Nanobody design against an Asp23/Gls24 family envelope stress response protein

The target, from an unclassified Lachnospiraceae bacterium, has this sequence: MDYEKNINCERHVKIANDVVGKIAAIAALEVEGVSAMGNNITTEIMGKVGMKNLMKNVKVEILSGKVNVELAITVDYGMNIPGLSQNVQTRVKQAIENMTSLEVGDVNVRIAGINLVKED

The starting nanobody has this sequence: QVQLQESGGGLVQPGGSLRLSCAASGRTFKTYTSSWFRQAPGKEREFVAVAFSRVGYTFYADSVQGRFTVSRDDAKNTVYLQMNSLKPEDTAVYYCAILLPRAPYGLTIYWGQGTQVTVSS

Predicted complex (target, then binder):
């Protein structure tokens, strides 16, 4: 019996996905022009209760050491959406790679809503 | 241009406390993300804590939740990691990182040199 092959130094995929997902959600919210995760403009995402709502709009898959992320976001009215989306993708990728040392494959950004109430 | 200097590490007994500081020089930041990582000998670097200034959110690794607290003093351009109820498993070199938005896209990430924390009876 190969005893060493049966010992798991536990690295739960669920735990890794949870940490990666939190990093992704918060990195996306740090981008100017992103007003919320998901399509709900009434979320109080700045409060402590908001973390669970953030995670509902993040999907993380880790396959063969590569991380793939899907984010649903609401953006401010009048934003350059292609440029904003690219900024979100880059910020999320860099945050994950620097904070976890995991290699990021795809970051898919879906615009789930536009915040039509906007002050310049 | 930004340089980070960690301090406050040292030797402490289990159950003890230490406060790490990460002083930034070169410029004053209004908005930035600060983070702490640690690396024990022979192990991968692991996430400890992050504080996001724009959204006011902090997040901790499960292993330190409830024991460690991140704070900042913008007047001193310094980020802190308060470590309480220290365990031998917390022994590592601790690194701070500052993440700044970069135009047109992405982040610039600055790393400190690290400070040793040893928890031993």
């Amino acid at each position: 019996m190969d005893y060493e092959k049966n010992i798991n130094c536990e690295r739960h995929v669920k735990i890794a996905n949870d940490v990666v997902g939190k990093i992704a959600a918060i990195a996306a919210l740090e981008v100017e022009g992103v007003s919320a995760m998901g399509n709900n403009i009434t979320t109080e995402i700045m409060g402590k209760v908001g973390m669970k709502n953030l995670m509902k709009n993040v999907k993380v898959e880790i396959l063969s050491g590569k991380v793939n992320v899907e984010l649903a976001i609401t953006v401010d009215y009048g934003m350059n959406i292609p440029g904003l989306s690219q900024n979100v993708q880059t910020r999320v990728k860099q945050a994950i790679e620097n904070m976890t040392s995991l290699e990021v494959g795809d970051v898919n950004v879906r615009i789930a809503g536009i915040n039509l109430v906007k002050e310049d | 241009q930004v340089q980070l200097q960690e301090s406050g590490g040292g030797l402490v007994q289990p159950g003890g406390s230490l406060r790490l500081s990460c002083a930034a020089s070169g410029r004053t930041f209004k908005t930035y993300t600060s983070s702490w990582f640690r690396q024990a000998p022979g192990k991968e670097r692991e996430f400890v804590a992050v504080a996001f200034s724009r959204v006011g959110y902090t997040f901790y690794a499960d292993s330190v939740q409830g024991r460690f607290t991140v704070s900042r003093d913008d007047a001193k351009n310094t980020v802190y990691l308060q470590m309480n109820s220290l365990k031998p498993e917390d022994t590592a070199v601790y690194y701070c990182a500052i993440l700044l938005p970069r135009a047109p896209y992405g982040l610039t990430i600055y790393w400190g040199q690290g400070t040793q924390v040893t928890v031993s009876s």

The site spans two helical stretches of the target, one bearing Lys22, Ile26 and Glu30, the other Asn87, Arg91, Gln94, Asn98 and Met99. The binder's CDR2 faces mainly the first and its CDR3 the second. Numbering runs sequentially along each chain, not by an antibody scheme.

Nothing here is measured in a lab: structures and outcomes alike are computed. Every mutation is in the binder, and each variant is compared with the baseline, the best design so far.

Problem. Thr33 in CDR1 hydrogen-bonds to target Glu30, and Phe52 in CDR2 rests against target Ile26 and Glu30. Determine whether predicted binding rises after Thr33Tyr/Phe52Leu.

Solution. No, it falls sharply, and the model cannot place the binder reliably. Tyrosine may crowd Glu30, or leucine may cover the helix less well than a ring; the pair cannot be separated.

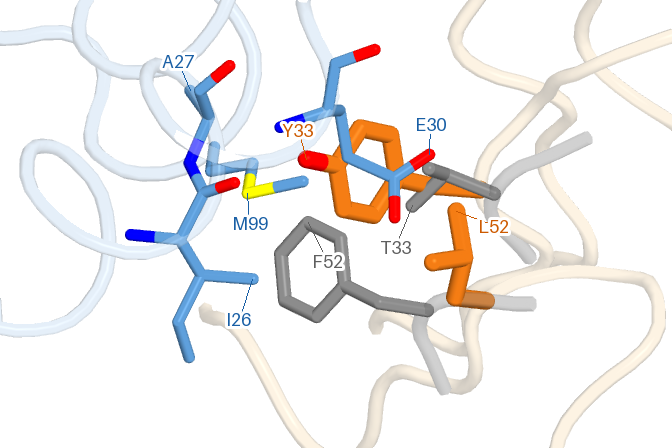
Thr33Tyr/Phe52Leu is overlaid on the baseline pose near target Ile26 and Glu30, with old side chains gray, new ones orange and target residues blue. The close-ups each come from a single predicted structure, whose polar contacts are dashed; the description keeps to bonds found in a majority of the models.

Problem. Thr31 grazes target Glu30, Arg54 hydrogen-bonds to target Leu29, Glu30 and Val34, and Ile109 leans on target Asn98. Is my colleague right that Thr31Ala/Arg54Glu/Ile109Arg weakens predicted binding?

Solution. Yes, it weakens, with no dependable pose. One suspect is Glu54, which would bring negative charge beside Glu30 and cannot donate arginine's side-chain hydrogen bonds.

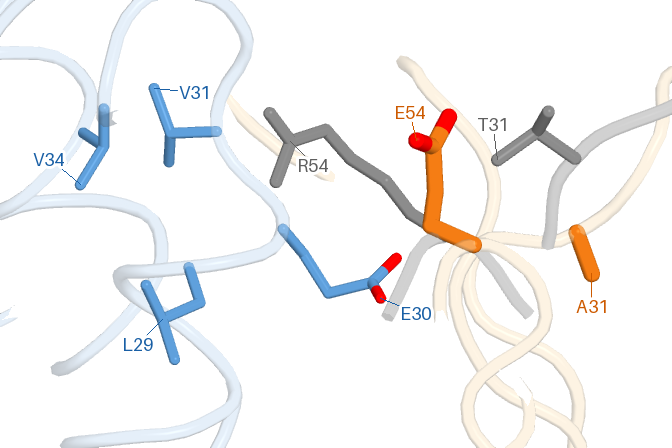
Arg54Glu and Thr31Ala are overlaid on the baseline pose near target Leu29, Glu30 and Val34.

Problem. Ile109 in CDR3 lies against target Asn98. Could you kindly tell me whether Ile109Glu improves predicted affinity?

Solution. Yes, greatly, and this becomes the baseline. Glu109 hydrogen-bonds to Asn98, and the pose shifts: Thr33 bonds to target Arg91, Phe52 reaches target Ala27, and framework Phe37 moves from target Met99 to Asn98. Leu99 and Pro101 lose their contacts with target Met99 and Arg91, respectively. A carboxylate probably suits this amide-rich patch better than a hydrocarbon, though the shift may also contribute.

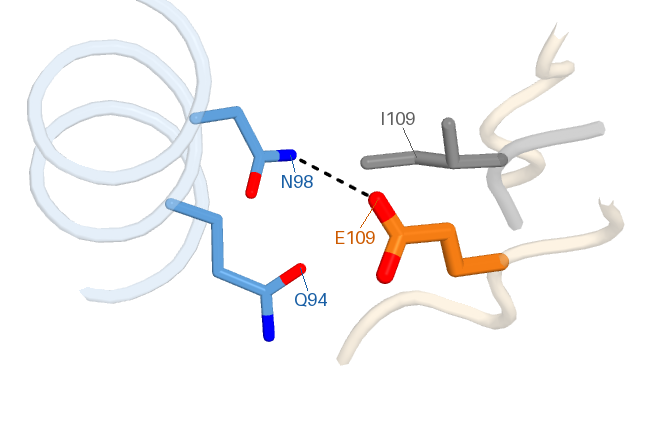
Ile109Glu is shown with target Gln94 and Asn98.

Problem. Pro101 in CDR3 now has no lasting contact with the target. Determine whether predicted binding rises after Pro101Ile.

Solution. No, it drops steeply, and the docking becomes uncertain. Contacts do not explain this; proline's rigid ring may hold the loop in shape.

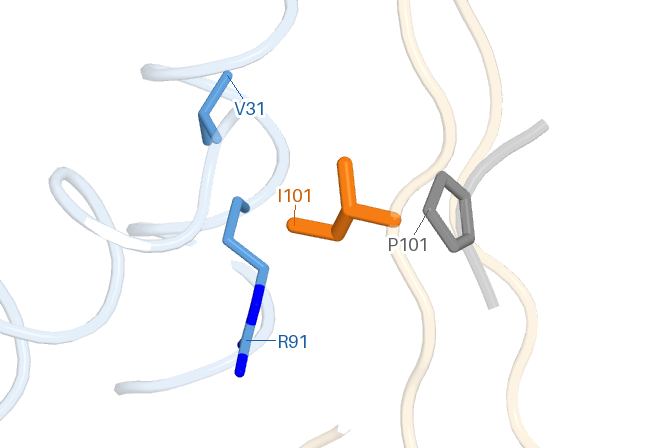
Pro101Ile is shown with target Val31 and Arg91.

Problem. Its neighbor Leu100 also makes no consistent target contact. My colleague expects Leu100Glu to strengthen modelled binding. Do you agree?

Solution. No, it is much weaker. Glu100 finds no partner either. Elsewhere, Phe52, Val55 and Phe59 lose their holds on target Ala27, Glu30 and Ile26, respectively, while Phe59 gains target Val19. The effect seems indirect and may depend on the surrounding loop.

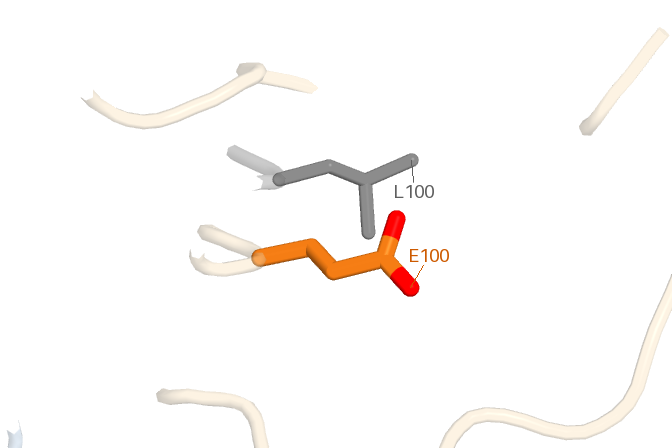
Leu100Glu is shown with no target residue close enough to draw.

Problem. Thr31 brushes target Glu30, and Leu99 brushes target Gln94. I would be obliged to learn whether Thr31Ile/Leu99Ile improves predicted affinity.

Solution. No, it drops greatly, leaving no trustworthy pose. Such faint contacts explain little, though isoleucine offers neither polar neighbor a hydrogen bond.

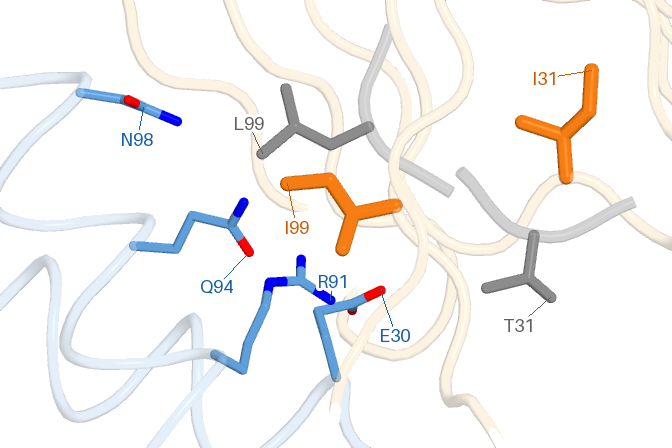
Thr31Ile/Leu99Ile is shown with target Glu30, Arg91 and Gln94.

Problem. Tyr57 lies against target Ile26 and Met51, Leu99 skims target Gln94, and Tyr105 meets target Asn87. Determine whether predicted binding rises after Tyr57Asp/Leu99Ile/Tyr105Phe.

Solution. No, it falls a long way, and the binder's placement is unclear. A short, charged aspartate seems a poor cover for greasy Ile26 and Met51, but either other mutation could contribute.

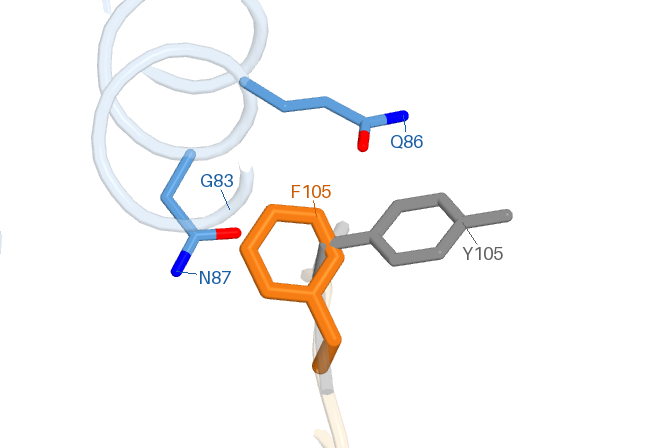
Tyr105Phe is overlaid on the baseline pose near target Gln86 and Asn87.

Problem. In CDR3, Tyr105 sits against target Asn87 and Leu107 against target Arg91. Is it true, as my colleague thinks, that Tyr105Phe/Leu107Arg lowers predicted affinity?

Solution. Yes, by a wide margin, and no reliable complex emerges. Arg107 might be repelled by Arg91, while Phe105 lacks a hydroxyl for its polar surroundings. Neither is tested alone.

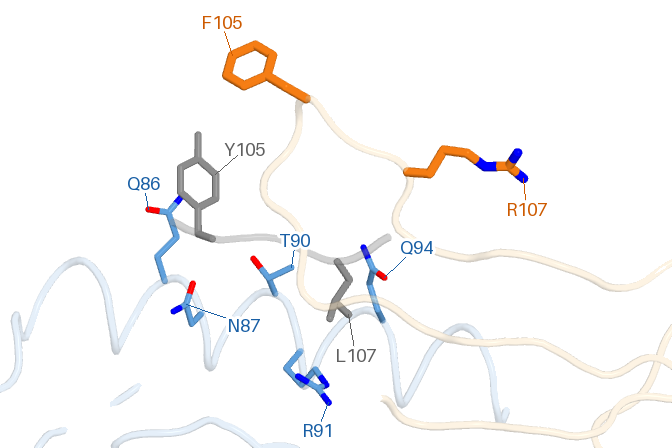
Tyr105Phe/Leu107Arg is overlaid on the baseline pose near target Asn87, Thr90 and Arg91.

Problem. Thr33 hydrogen-bonds to target Arg91. Would you tell me whether Thr33Val improves predicted affinity?

Solution. No, it drops sharply, and the pose is in doubt. Valine has threonine's shape without its hydroxyl, which suggests that this baseline relies on that bond to Arg91.

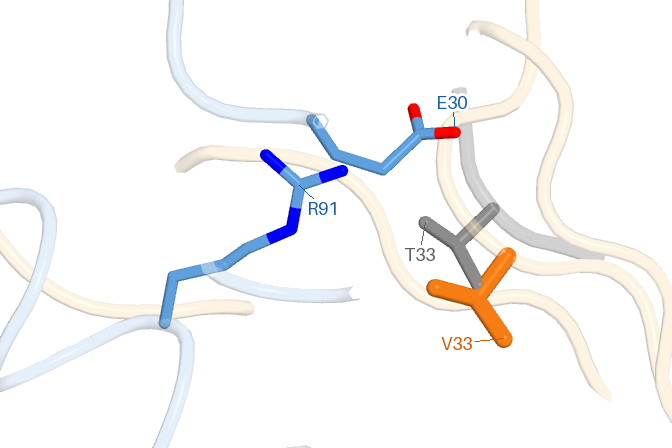
Thr33Val is shown with target Glu30 and Arg91.

Problem. Phe59 covers target Lys22, Ile23, Ile26 and Met99, while Gly106 just reaches target Asn87. Determine whether predicted binding rises after Phe59Trp/Gly106Lys.

Solution. No, it stays about flat, so the baseline stands. Trp59 keeps those contacts and adds target Val19, and Lys106 still only grazes Asn87. Arg54 gains target Val31 and Glu32, while Val55 loses Ile26. The largely hydrophobic patch apparently has room for a bigger ring.

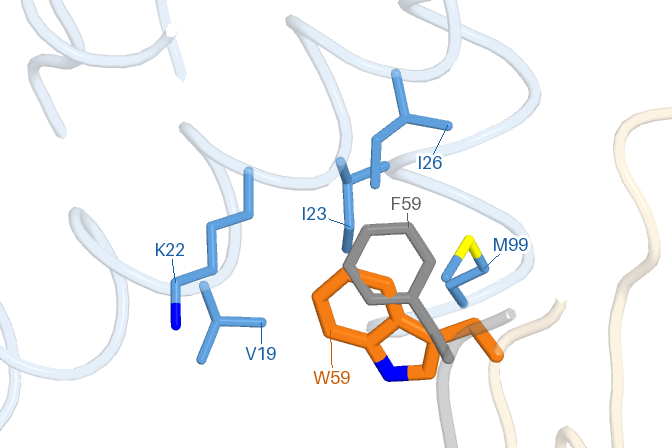
Phe59Trp is shown with target Val19, Lys22, Ile23, Ile26 and Met99.

Problem. Thr31 skims target Glu30, Arg54 hydrogen-bonds to target Leu29, Glu30 and Val31, and Tyr57 covers target Ile26 and Met51. A colleague expects tighter modelled binding from Thr31Phe/Arg54Glu/Tyr57Met. What is your opinion?

Solution. Modelled binding is far weaker, with no settled pose. Glu54 again appears in a losing variant, consistent with repulsion from Glu30, but the other mutations may share the blame.

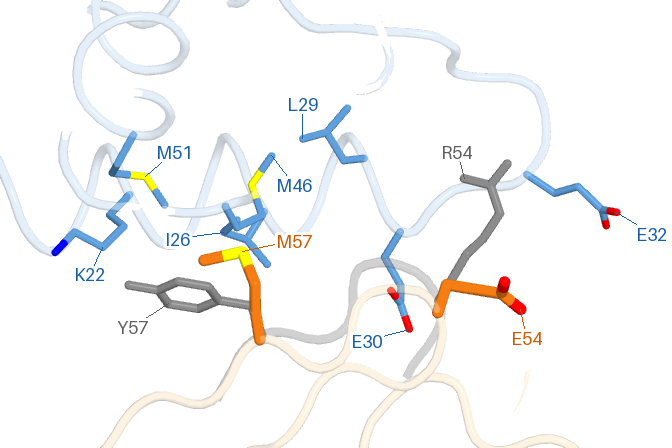
Arg54Glu and Tyr57Met are overlaid on the baseline pose near target Ile26, Glu30, Glu32 and Met51.

Problem. Ser53 hydrogen-bonds through its backbone to target Glu30, Leu99 grazes target Gln94, and Leu100 has no regular partner. Please tell me whether Ser53His/Leu99Ser/Leu100Glu improves predicted affinity.

Solution. Yes, it improves, and all three mutations enter the baseline. His53 keeps the backbone bond, Ser99 hydrogen-bonds to target Arg91, Glu100 lightly touches Arg91, and Thr33 settles against Glu30. A small hydroxyl and a nearby acid plausibly suit the arginine. No mutation earns sole credit, but Leu100Glu, harmful alone, is at least tolerated in this company.

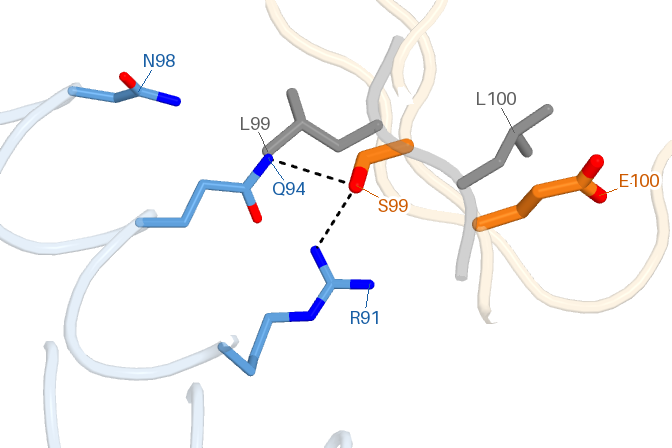
Leu99Ser and Leu100Glu are shown with target Arg91, Gln94 and Asn98.

Problem. Tyr57 in CDR2 now spans target Lys22, Ile26 and Met51. Determine whether predicted binding rises after Tyr57Ser.

Solution. No, it falls heavily. Ser57 reaches only Ile26, and Thr33 and Val55 slip off target Glu30, although Arg54 gains a bond to the backbone of target Val34. The broad ring probably bridges a surface that serine cannot, in keeping with the losing variants carrying aspartate or methionine here.

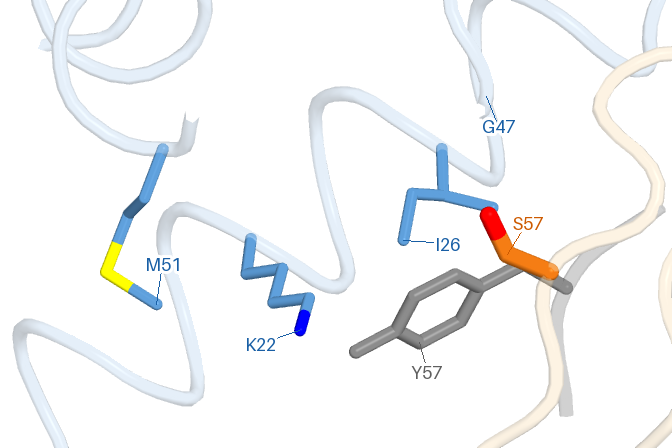
Tyr57Ser is shown with target Lys22, Ile26 and Met51.

Problem. Phe52 nestles against target Ile26, Ala27 and Glu30. Is my colleague right to expect weaker binding from Phe52Ile?

Solution. Yes, predicted binding is much weaker, and the model finds no convincing pose. Isoleucine is also hydrophobic, so size and shape likely matter: a flat ring may fill the space over little Ala27 better. The earlier variant with leucine fits this reading.

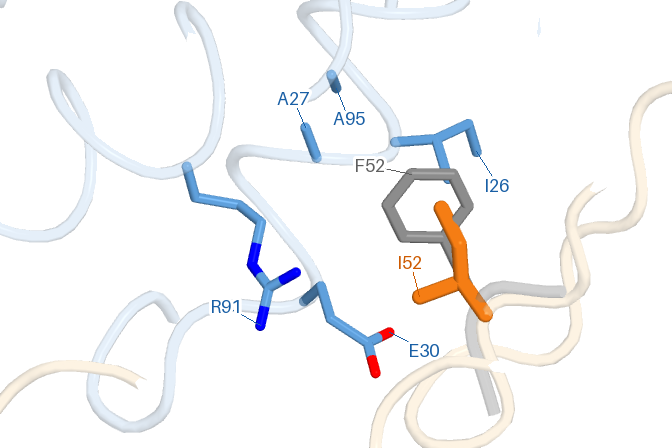
Phe52Ile is overlaid on the baseline pose near target Ile26, Ala27 and Glu30.

Problem. Leu107 rests on target Thr90 and Arg91. I would be grateful to know whether Leu107Tyr improves predicted affinity.

Solution. No, it holds about steady, and leucine stays. Tyr107 keeps both contacts and adds target Asn87, but Glu109 loses the hydrogen bond it now makes to target Gln94. Gain and loss may cancel, and either uncharged side chain seems able to lie along Arg91.

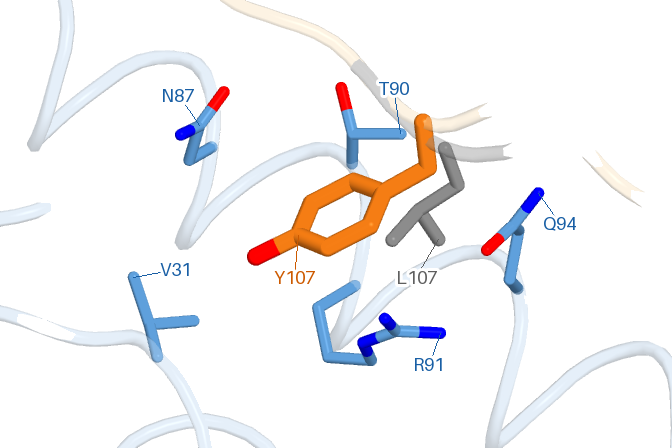
Leu107Tyr is shown with target Asn87, Thr90, Arg91 and Gln94.

Problem. Thr28 has no stable target contact, while Thr33 touches target Glu30 and hydrogen-bonds to target Arg91. Determine whether predicted binding rises after Thr28Ile/Thr33Val.

Solution. Yes, it rises, and the pair joins the baseline. Ile28 stays clear of the target, and Val33 fits against Glu30 and Arg91. Why does valine fare differently now? Perhaps Ser99, which bonds to Arg91, makes the threonine hydroxyl dispensable. Ile28 could also help indirectly, so the credit remains undivided.

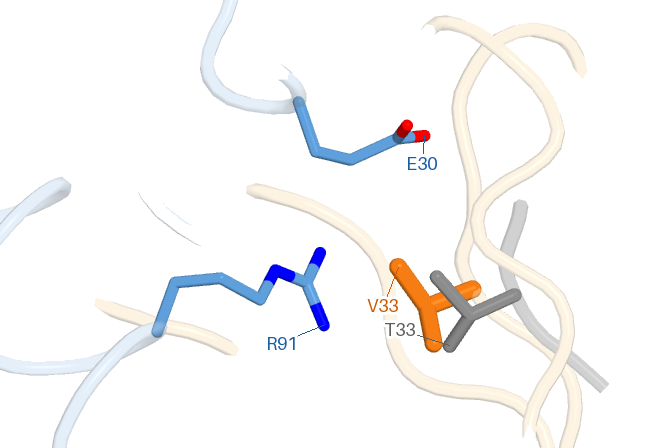
Thr33Val is shown with target Glu30 and Arg91.

Problem. Ser99 hydrogen-bonds to target Arg91 and Gln94, and Glu109 to Gln94. My colleague suspects that Ser99Lys/Glu109Asp lowers predicted affinity. Is that so?

Solution. Yes, greatly, and the pose cannot be trusted. Lysine would put a long, positive side chain beside Arg91, and aspartate may be too short to reach Gln94. Either could be responsible.

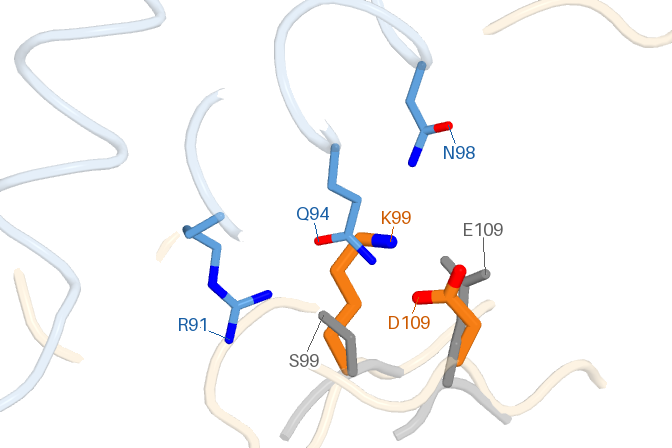
Ser99Lys/Glu109Asp is overlaid on the baseline pose near target Arg91, Gln94 and Asn98.

The best design carries Thr28Ile/Thr33Val/Ser53His/Leu99Ser/Leu100Glu/Ile109Glu. Its predicted binding is far better than the starting design's, and its interface is modelled with confidence. Its sequence is: QVQLQESGGGLVQPGGSLRLSCAASGRIFKTYVSSWFRQAPGKEREFVAVAFHRVGYTFYADSVQGRFTVSRDDAKNTVYLQMNSLKPEDTAVYYCAISEPRAPYGLTEYWGQGTQVTVSS

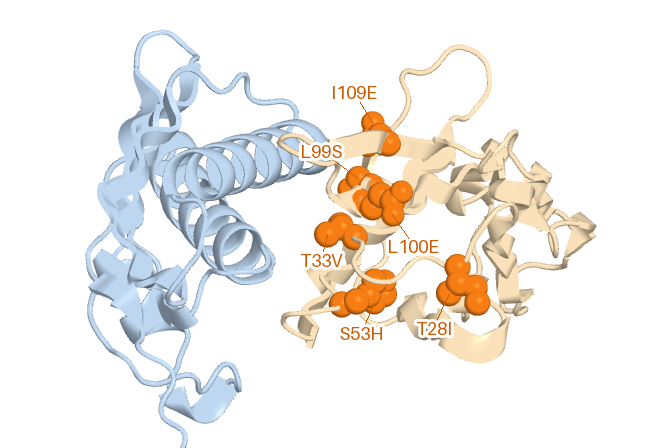
The final complex is shown with the target pale blue, the binder pale orange and side chains that differ from the start as orange spheres.

What does this target want? On its first helical stretch, the predictions favor aromatic cover: binder Phe52 over target Ile26 and Ala27, Tyr57 across target Lys22, Ile26 and Met51, and phenylalanine or tryptophan at binder position 59, reaching target Ile23 and Met99. Target Glu30 is held by backbone hydrogen bonds from binder residues 53 to 55, with Arg54 lying alongside.

On the second stretch, they favor polar partners: binder Glu109 near target Gln94 and Asn98, the clearest single gain, and a small hydroxyl for target Arg91, supplied by Thr33, Ser99 or both. Leucine or tyrosine at binder position 107 can lie along that arginine.

The predictions argue against shrinking the rings at binder positions 52 and 57, replacing Pro101 with isoleucine, or introducing Val33 or Glu100 alone into a loop setting that still has Leu99. Less firmly, since these mutations come only in combinations, they discourage an acid beside target Glu30 and a positive charge beside target Arg91.